# An antibody Fv against a Frankiaceae aminotransferase

The starting design was an antibody Fv modelled against the strands and adjoining loops of an aminotransferase from Frankiaceae, or possibly one domain of it.

Target: MAAFTVDARGRRCPLPIIELARRIGELDLAATLVLWADDPAADLDVPAWCRMRAQELVATRALPTGGTAYLVRRLT

Starting design: VH: QVQLVQSGAEVKKPGASVKVSCKAFGYTFTDYTIHWVRQAPGQGLEWVGWIFPSNGKTNYAQKFQGRVTMTRDTSISTAYMELSRLRSDDTAVYYCARLIDLSQPLDIDDYWGQGTMVTVSS VL: DIQMTQSPSSVSASVGDRVTIACRASQSILNNLNWYQQRPGKAPQLLIYAANNLQSGVPSRFSGSGSGTDFTLTINSLQPEDFATYYCQQDYDTSQTFGGGTKLEIK

The predicted pose of the binder on its target:
């Protein structure tokens, strides 16, 4: 279950990634958040950030309002 | 308590259209996508499409493009699926469902309507 | 549309058995794979979401594994109430596709 949503729609990269990095620290280990982003660059940048920071990209979903939801689990 | 209630069974002739309704209770209708899934007798589940009630955006399975129309009336929290140019292999139970949505925090359940049997026979 | 292929189409098993059901996607779907159970005459119900996450209220004898294109549902120590049809479903792209189903029958 996601603990909260980070709505970064309307923000261009790297701003969604910066917010993800800031907010993931609010989670307990193994907890999740959902990031909403609509900059096309996020499609590459979010998975890359998760790999680089050893966090888990659990799933993605297209948002019906445009953009993508990224379900991210804190591992570290 | 979330509940989806569908209109009653329909019997149609080939070439006709059918419109099935799905009324939502117990949640904010406009916040969640409604999916339509059908099941022919003795067969598996087949996704037909979805509608997002807030803006009316739809997405249809390739197989149903051009024959299905999904609409909603937000004032009565009701979604509709209309299937046109019916043929005998459209005979199925049609479900509306609020499927799991991982984009929504704290709400990862699925909810299904009771199903609407649509029978197409000559 | 992404094609989902389930195998086997049916399986006969006894109470207490371990059963494994496979699902293959026609392209990578990451972990966007859900498992549903459908008992005769009933609507489907979610069992597992995002490949390996057990839905609330689902017994721990159910588990999911896999990622990318190949996924598995496992039922350890089969119970009488588990005789049903099981479907995988991808929610990776804007269309959402179900597998053909696996009917689990009592031997």
């Amino acid at each position: 279950m996601a603990a909260f949503t980070v709505d970064a729609r309307g923000r261009r990269c790297p701003l969604p990634i910066i917010e993800l990095a800031r907010r993931i620290g609010e989670l307990d280990l193994a907890a999740t958040l959902v990031l909403w982003a609509d900059d096309p660059a996020a499609d590459l940048d979010v998975p890359a950030w998760c790999r680089m920071r050893a966090q888990e990209l659990v799933a993605t979903r297209a948002l019906p309002t445009g953009g993508t939801a990224y379900l991210v689990r804190r591992l570290t | 308590q979330v509940q989806l209630v569908q209109s009653g069974a329909e019997v149609k002739k080939p070439g006709a259209s059918v419109k099935v309704s799905c009324k939502a209770f117990g949640y904010t209708f406009t916040d969640y996508t409604i999916h339509w899934v059908r099941q022919a007798p003795g067969q598996g589940l087949e996704w037909v499409g979805w509608i997002f009630p807030s803006n009316g955006k739809t997405n249809y399975a390739q197989k149903f493009q051009g024959r299905v129309t999904m609409t909603r009336d937000t004032s009565i929290s009701t979604a509709y699926m209309e299937l046109s140019r019916l043929r005998s292999d459209d005979t199925a139970v049609y479900y509306c469902a609020r499927l799991i949505d991982l984009s929504q925090p704290l709400d990862i359940d699925d909810y299904w309507g009771q199903g609407t049997m649509v029978t197409v026979s000559s | 549309d992404i094609q989902m292929t389930q195998s086997p189409s049916s399986v006969s098993a006894s109470v207490g058995d371990r059963v494994t059901i496979a699902c293959r996607a026609s392209q990578s779907i990451l972990n966007n794979l859900n498992w549903y159970q459908q008992r005769p005459g009933k609507a489907p119900q979610l069992l597992i979401y995002a490949a390996n996450n057990l839905q609330s209220g689902v017994p721990s004898r159910f588990s999911g594994s896999g990622s990318g294109t190949d996924f598995t549902l496992t039922i350890n120590s089969l119970q009488p109430e588990d005789f049903a049809t099981y479907y995988c479903q991808q929610d990776y792209d804007t269309s959402q596709t179900f597998g053909g189903g696996t009917k689990l029958e009592i031997k």

All structures and outcomes here were computed, and none was tested by experiment. Numbering is sequential along each chain. Binder residues are prefixed VH or VL, and residues without a prefix belong to the target.

VL N31 and VL N32 hydrogen-bonded to the target backbone at V58 and T60, respectively, and VL D91 formed a salt bridge with R61. VH W50 and VH F52 rested against the loop around P64, while CDR-H3 reached W36, R61, L71 and the target's N-terminus.

## R61 and the P64 loop

The first mutant, VL D91→N, altered the aspartate that paired with R61. Its predicted complex appeared less stable than the starting one. No reliable pose emerged, but the lost charge was a likely cause, since asparagine has almost the same shape.

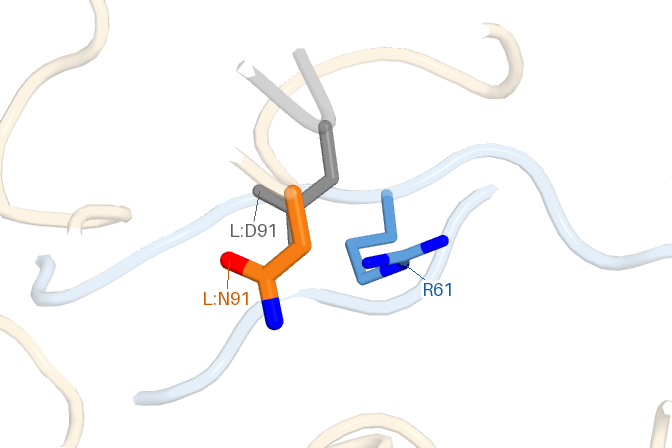
VL D91→N is shown beside target R61, with the old side chain gray, the new one orange and the target blue. These views use one predicted model apiece and draw its polar contacts as dashes; some don't hold up in repeat predictions, and the text doesn't count them.

VH F52→Y/VL Y49→L changed a ring lying against P64 and T65 and a framework tyrosine that grazed M1. Predicted binding rose sharply, and this became the best design so far. VH Y52 kept the same partners, and VL L49 had no persistent contact. Elsewhere, a backbone hydrogen bond to W36 passed from VH S103 to VH L102, and both VH L102 and VL D93 engaged R61, suggesting that the interface had resettled.

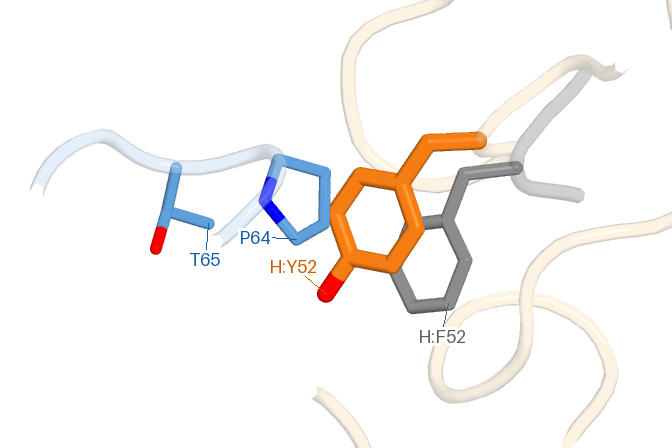
VH F52→Y is shown with target P64 and T65.

VH Y52→F took the hydroxyl back off the ring beside P64 and T65. The prediction placed it about level with the best design so far, so tyrosine stayed. The ring's contacts held, and VL L49 now touched M1. With the hydroxyl apparently dispensable, the preceding gain probably came from VL Y49→L.

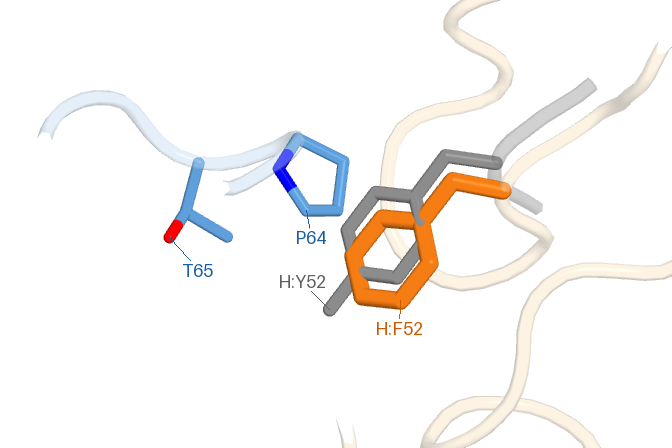
VH Y52→F is shown with target P64 and T65.

## The strand face and its borders

VH S103→V replaced a small polar residue nestled against L63. Predicted affinity fell steeply, and the mutant could not be placed with confidence. A branched, nonpolar side chain may have been too bulky here.

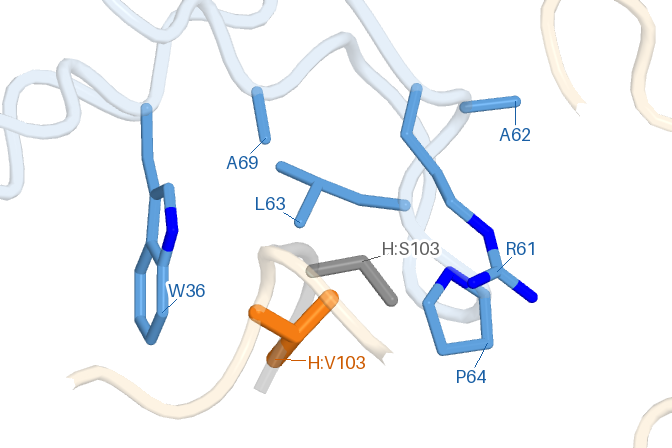
VH S103→V is shown among target W36, R61, L63 and P64.

VH K57→W/VL N31→Y put aromatic rings in place of a lysine touching P64 and an asparagine bonded to the V58 backbone. The pair severely impaired modelled binding and left no dependable pose. Crowding by either ring, or loss of the asparagine's hydrogen bond, could have been responsible.

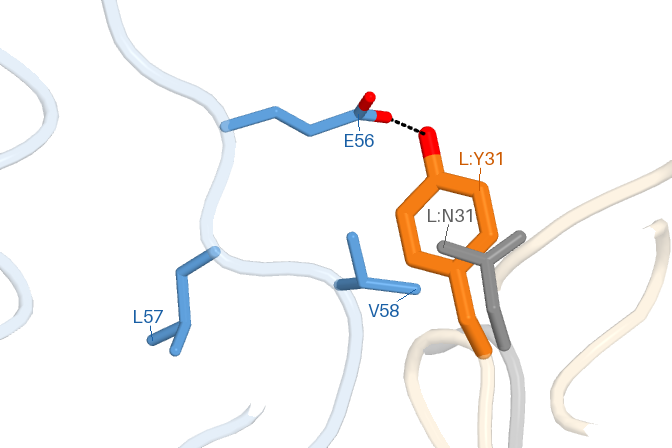
VL N31→Y is shown with target E56, L57 and V58.

VH Q104→Y/VL S95→R changed residues that only brushed W36 and R61, respectively. The computed verdict was a loss. The tyrosine still only skimmed W36, and the arginine found no lasting partner. VL L49 met M1, but VL N31 lost its side-chain hydrogen bond to V58. A positive charge near R61 may have been unfavorable.

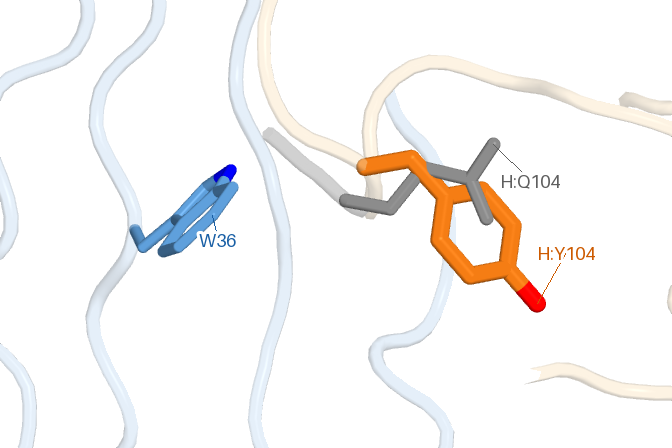
VH Q104→Y is shown beside target W36.

VH K57→Y/VH S103→K altered the residues resting on P64 and L63. The predicted complex appeared far less stable than the best design so far, and its geometry was uncertain. Like the valine result, this suggested limited room at VH 103, although the tyrosine may have contributed.

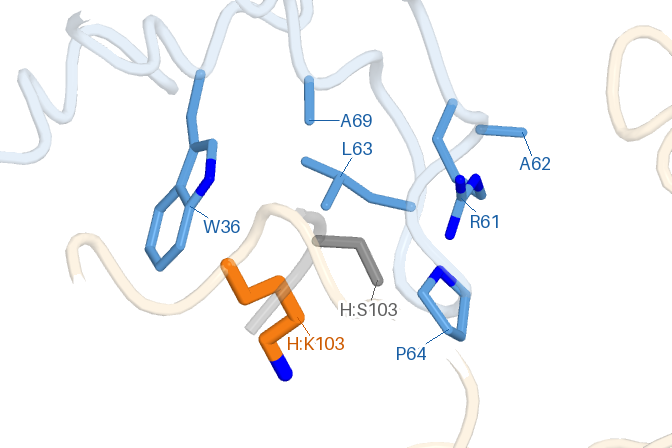
VH S103→K is shown among target W36, R61, L63 and P64.

VH L102→I/VL N32→M changed a leucine spanning V34, A59, T60, R61 and L71, and an asparagine that lay on A59 and bonded to the T60 backbone. Predicted binding fell sharply. Isoleucine kept the leucine's partners and added A69, whereas methionine only grazed T60 and R61. VL D91 gained a salt bridge to R61, but VL N31 and VL D93 lost contacts. The likelier cause was a loosened VL hold on the strand.

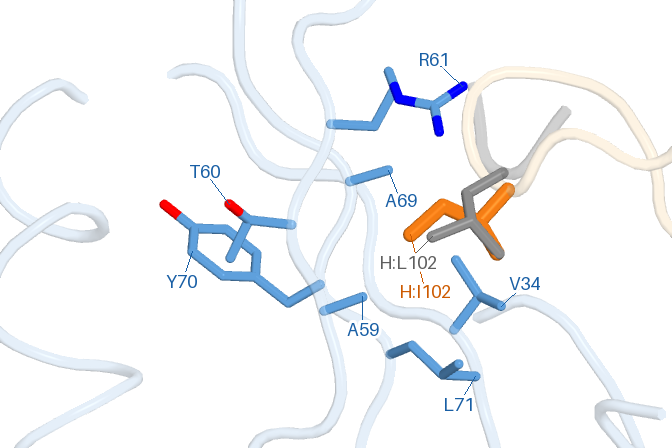
VH L102→I is shown among target V34, A59, T60, R61, A69 and L71.

VH Y52→V/VL N52→T replaced the ring on P64 and T65 and an asparagine at the fringe of R73. The prediction put this mutant far below the best design so far, without a trustworthy pose. Aromatic rings pack well against proline, so losing the ring was a plausible cause.

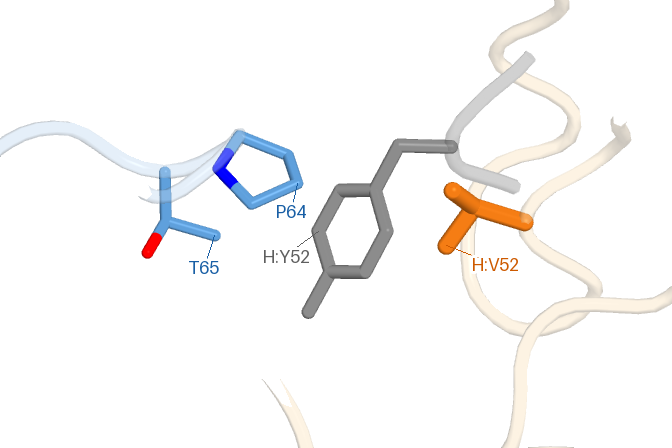
VH Y52→V is shown with target P64 and T65.

VH Y52→F/VH Q104→D changed the same ring along with the glutamine that brushed W36. Predicted affinity dropped greatly, and no clear pose remained. Because phenylalanine alone had been neutral, the aspartate was probably responsible. The glutamine's slight contact did not explain so large an effect.

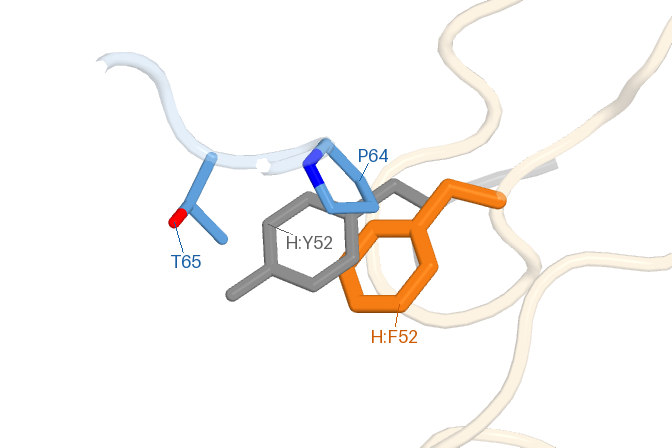
VH Y52→F is shown against target P64 and T65.

## Around A59, T60 and R61

VL L30→D/VL D91→G replaced a leucine covering A59 and an aspartate that now held R61 through packing and a backbone hydrogen bond. Together they greatly impaired predicted binding, and no pose was reliable. Burying a charge against alanine could have been costly, as could glycine's flexibility beside R61.

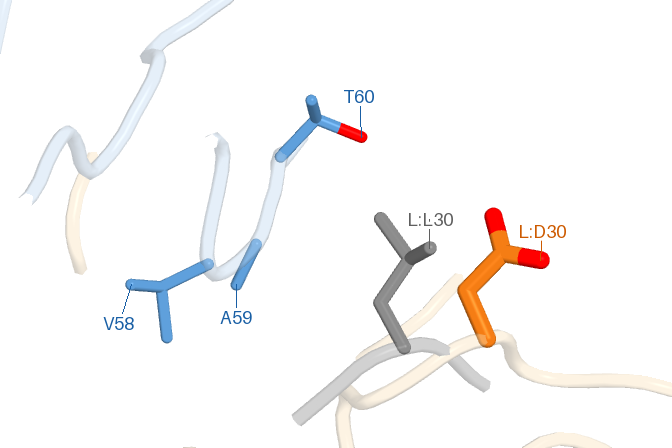
VL L30→D is shown with target V58, A59 and T60.

VH D101→N neutralized an aspartate that lay against R61 and formed a salt bridge with it. The computed verdict was a large loss. Although the new contacts could not be established, such a response to a single, shape-preserving mutation suggested that the charge mattered.

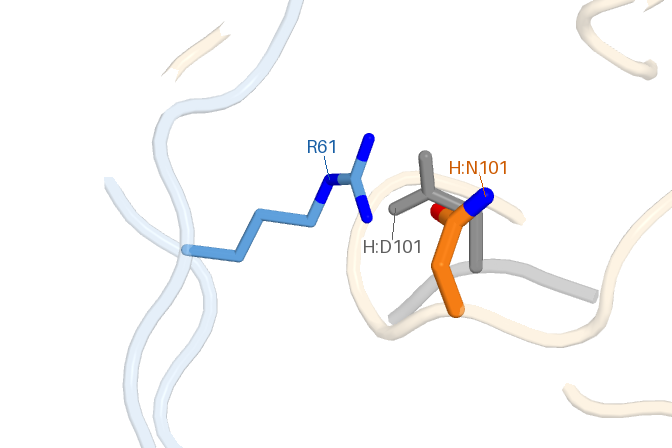
VH D101→N is shown beside target R61.

VH L102→P/VH Q104→I changed the leucine that spanned the strands and made a backbone hydrogen bond to W36, plus the glutamine grazing W36. The modelled complex appeared much less stable than the best design so far and had no settled pose. Proline lacks a backbone NH and restricts loop shape, so it may have disturbed both bonding and packing.

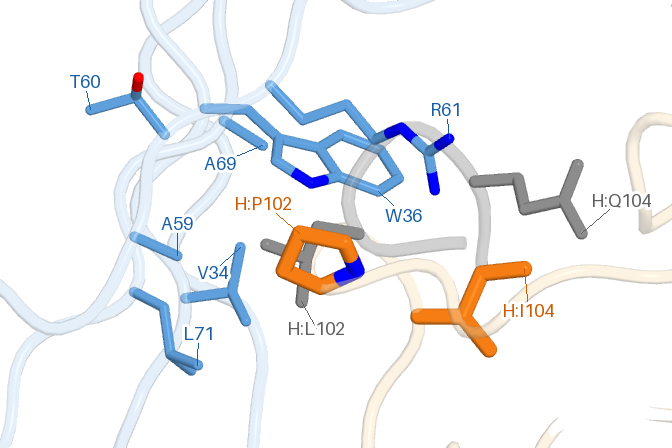
VH L102→P/VH Q104→I is shown among target V34, W36, A59, R61 and L71.

VL N32→I/VL Q55→I replaced the asparagine on A59 and T60 and a glutamine just reaching M1. Predicted binding fell steeply. VL I55 settled against M1 and VH L106 gained contacts, but VL I32 only skimmed the strand, with no hydrogen bond to T60. The salt bridge between VH D101 and R61 also disappeared. Added nonpolar contact apparently could not offset these losses.

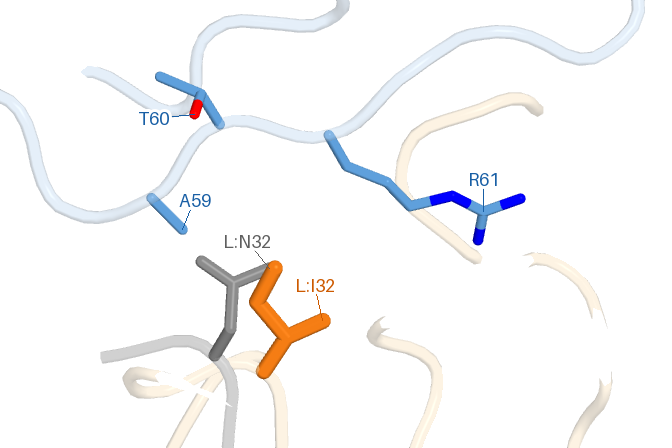
VL N32→I is shown with target A59, T60 and R61.

## The strand edge and the N-terminus

VL N31→K replaced the asparagine that lay against V58 and bonded to its backbone. The prediction placed it far above the best design so far, and it was carried forward. Lysine gave up the side-chain hydrogen bond but kept the packing and the backbone-to-backbone bond with V58. It also formed a salt bridge with E56, which probably outweighed repulsion from nearby R73.

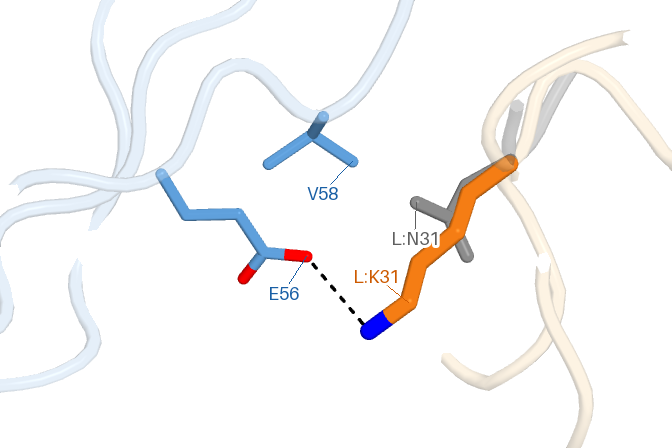
VL N31→K is shown with target E56 and V58.

VH K57→E/VL N32→S reversed a charge beside P64 and shortened the residue on A59 and T60. Predicted affinity fell greatly. Serine preserved the hydrogen bond to T60 but no longer covered A59, glutamate scarcely reached P64, and CDR-L3 lost contacts with R61. The hydrogen bond alone may not have sufficed at VL 32, though the glutamate could share the blame.

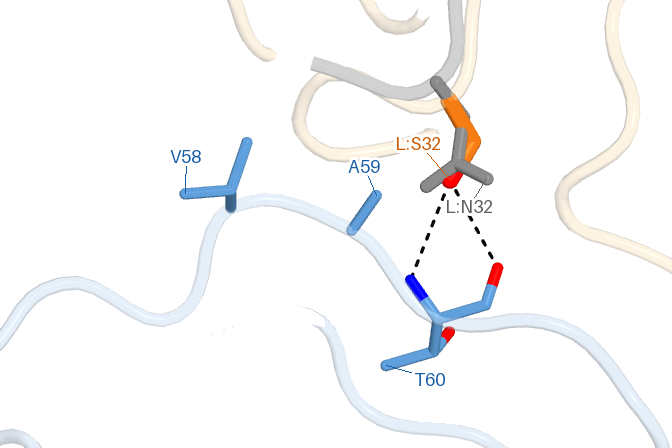
VL N32→S is shown with target V58, A59 and T60.

VH I100→W/VH D109→N changed two CDR-H3 residues that had no persistent target contact at this stage. The pair improved predicted binding and gave the new best design so far. Tryptophan brushed M1 and asparagine remained out of contact, while VH L106 gained A2 and VH L102 lost V34. These small shifts did not clearly explain the gain or assign it to either mutation.

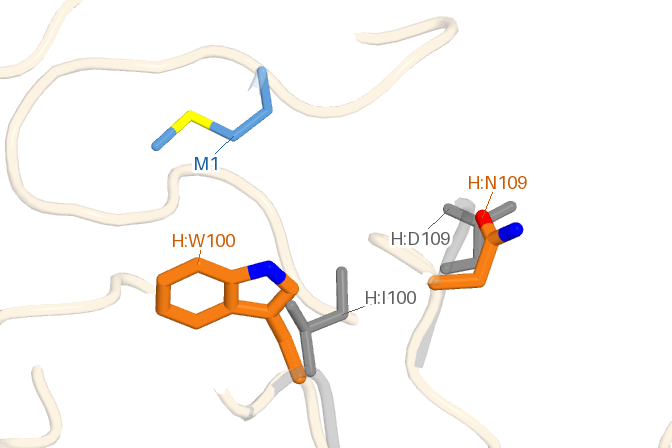
VH I100→W/VH D109→N is shown with target M1.

VH D101→G/VL L30→V removed the aspartate paired with R61 and shortened the leucine on L57 and A59. The computed verdict was a heavy loss, with no credible pose. As with asparagine at VH 101, the missing charge was a likely cause, leaving the valine's effect unknown.

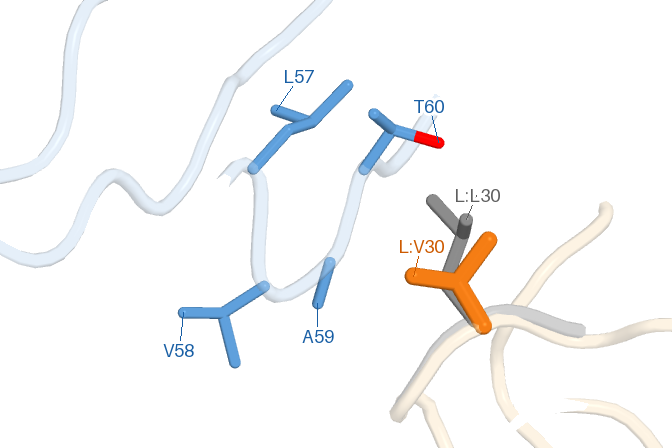
VL L30→V, laid onto the earlier design's pose, is shown with target L57, V58, A59 and T60.

## The whole interface

The best design overall carried VH F52→Y/VH I100→W/VH D109→N and VL N31→K/VL Y49→L. It was predicted to bind far better than the start, with a confidently modelled interface.

Final design: VH: QVQLVQSGAEVKKPGASVKVSCKAFGYTFTDYTIHWVRQAPGQGLEWVGWIYPSNGKTNYAQKFQGRVTMTRDTSISTAYMELSRLRSDDTAVYYCARLWDLSQPLDINDYWGQGTMVTVSS VL: DIQMTQSPSSVSASVGDRVTIACRASQSILKNLNWYQQRPGKAPQLLILAANNLQSGVPSRFSGSGSGTDFTLTINSLQPEDFATYYCQQDYDTSQTFGGGTKLEIK

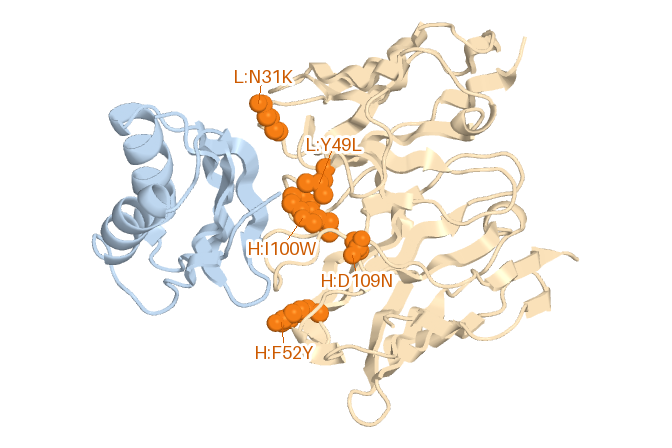
The final complex is shown with the target pale blue, the binder pale orange and the side chains that differ from the start as orange spheres.

The predictions favored a binder that held the target strand from E56 to R61. Along its edge, that meant lysine at VL 31 to pair with E56, nonpolar leucine at VL 30 over L57 and A59, and asparagine at VL 32 to both cover A59 and bond to T60. Around R61, they favored aspartate at VH 101 and VL 91, with leucine at VH 102 lying across the strands and a small serine at VH 103.

At the margins, either phenylalanine or tyrosine at VH 52 suited P64 and T65. Leucine was preferred to tyrosine at VL 49, and VH W100 and VH N109 were favored as a pair. The clearest changes to avoid were neutralizing the aspartates near R61, enlarging VH 103 and placing aspartate at VH 104. Replacing VL N32 or removing the ring at VH 52 was also disfavored, though that evidence came only from paired mutations.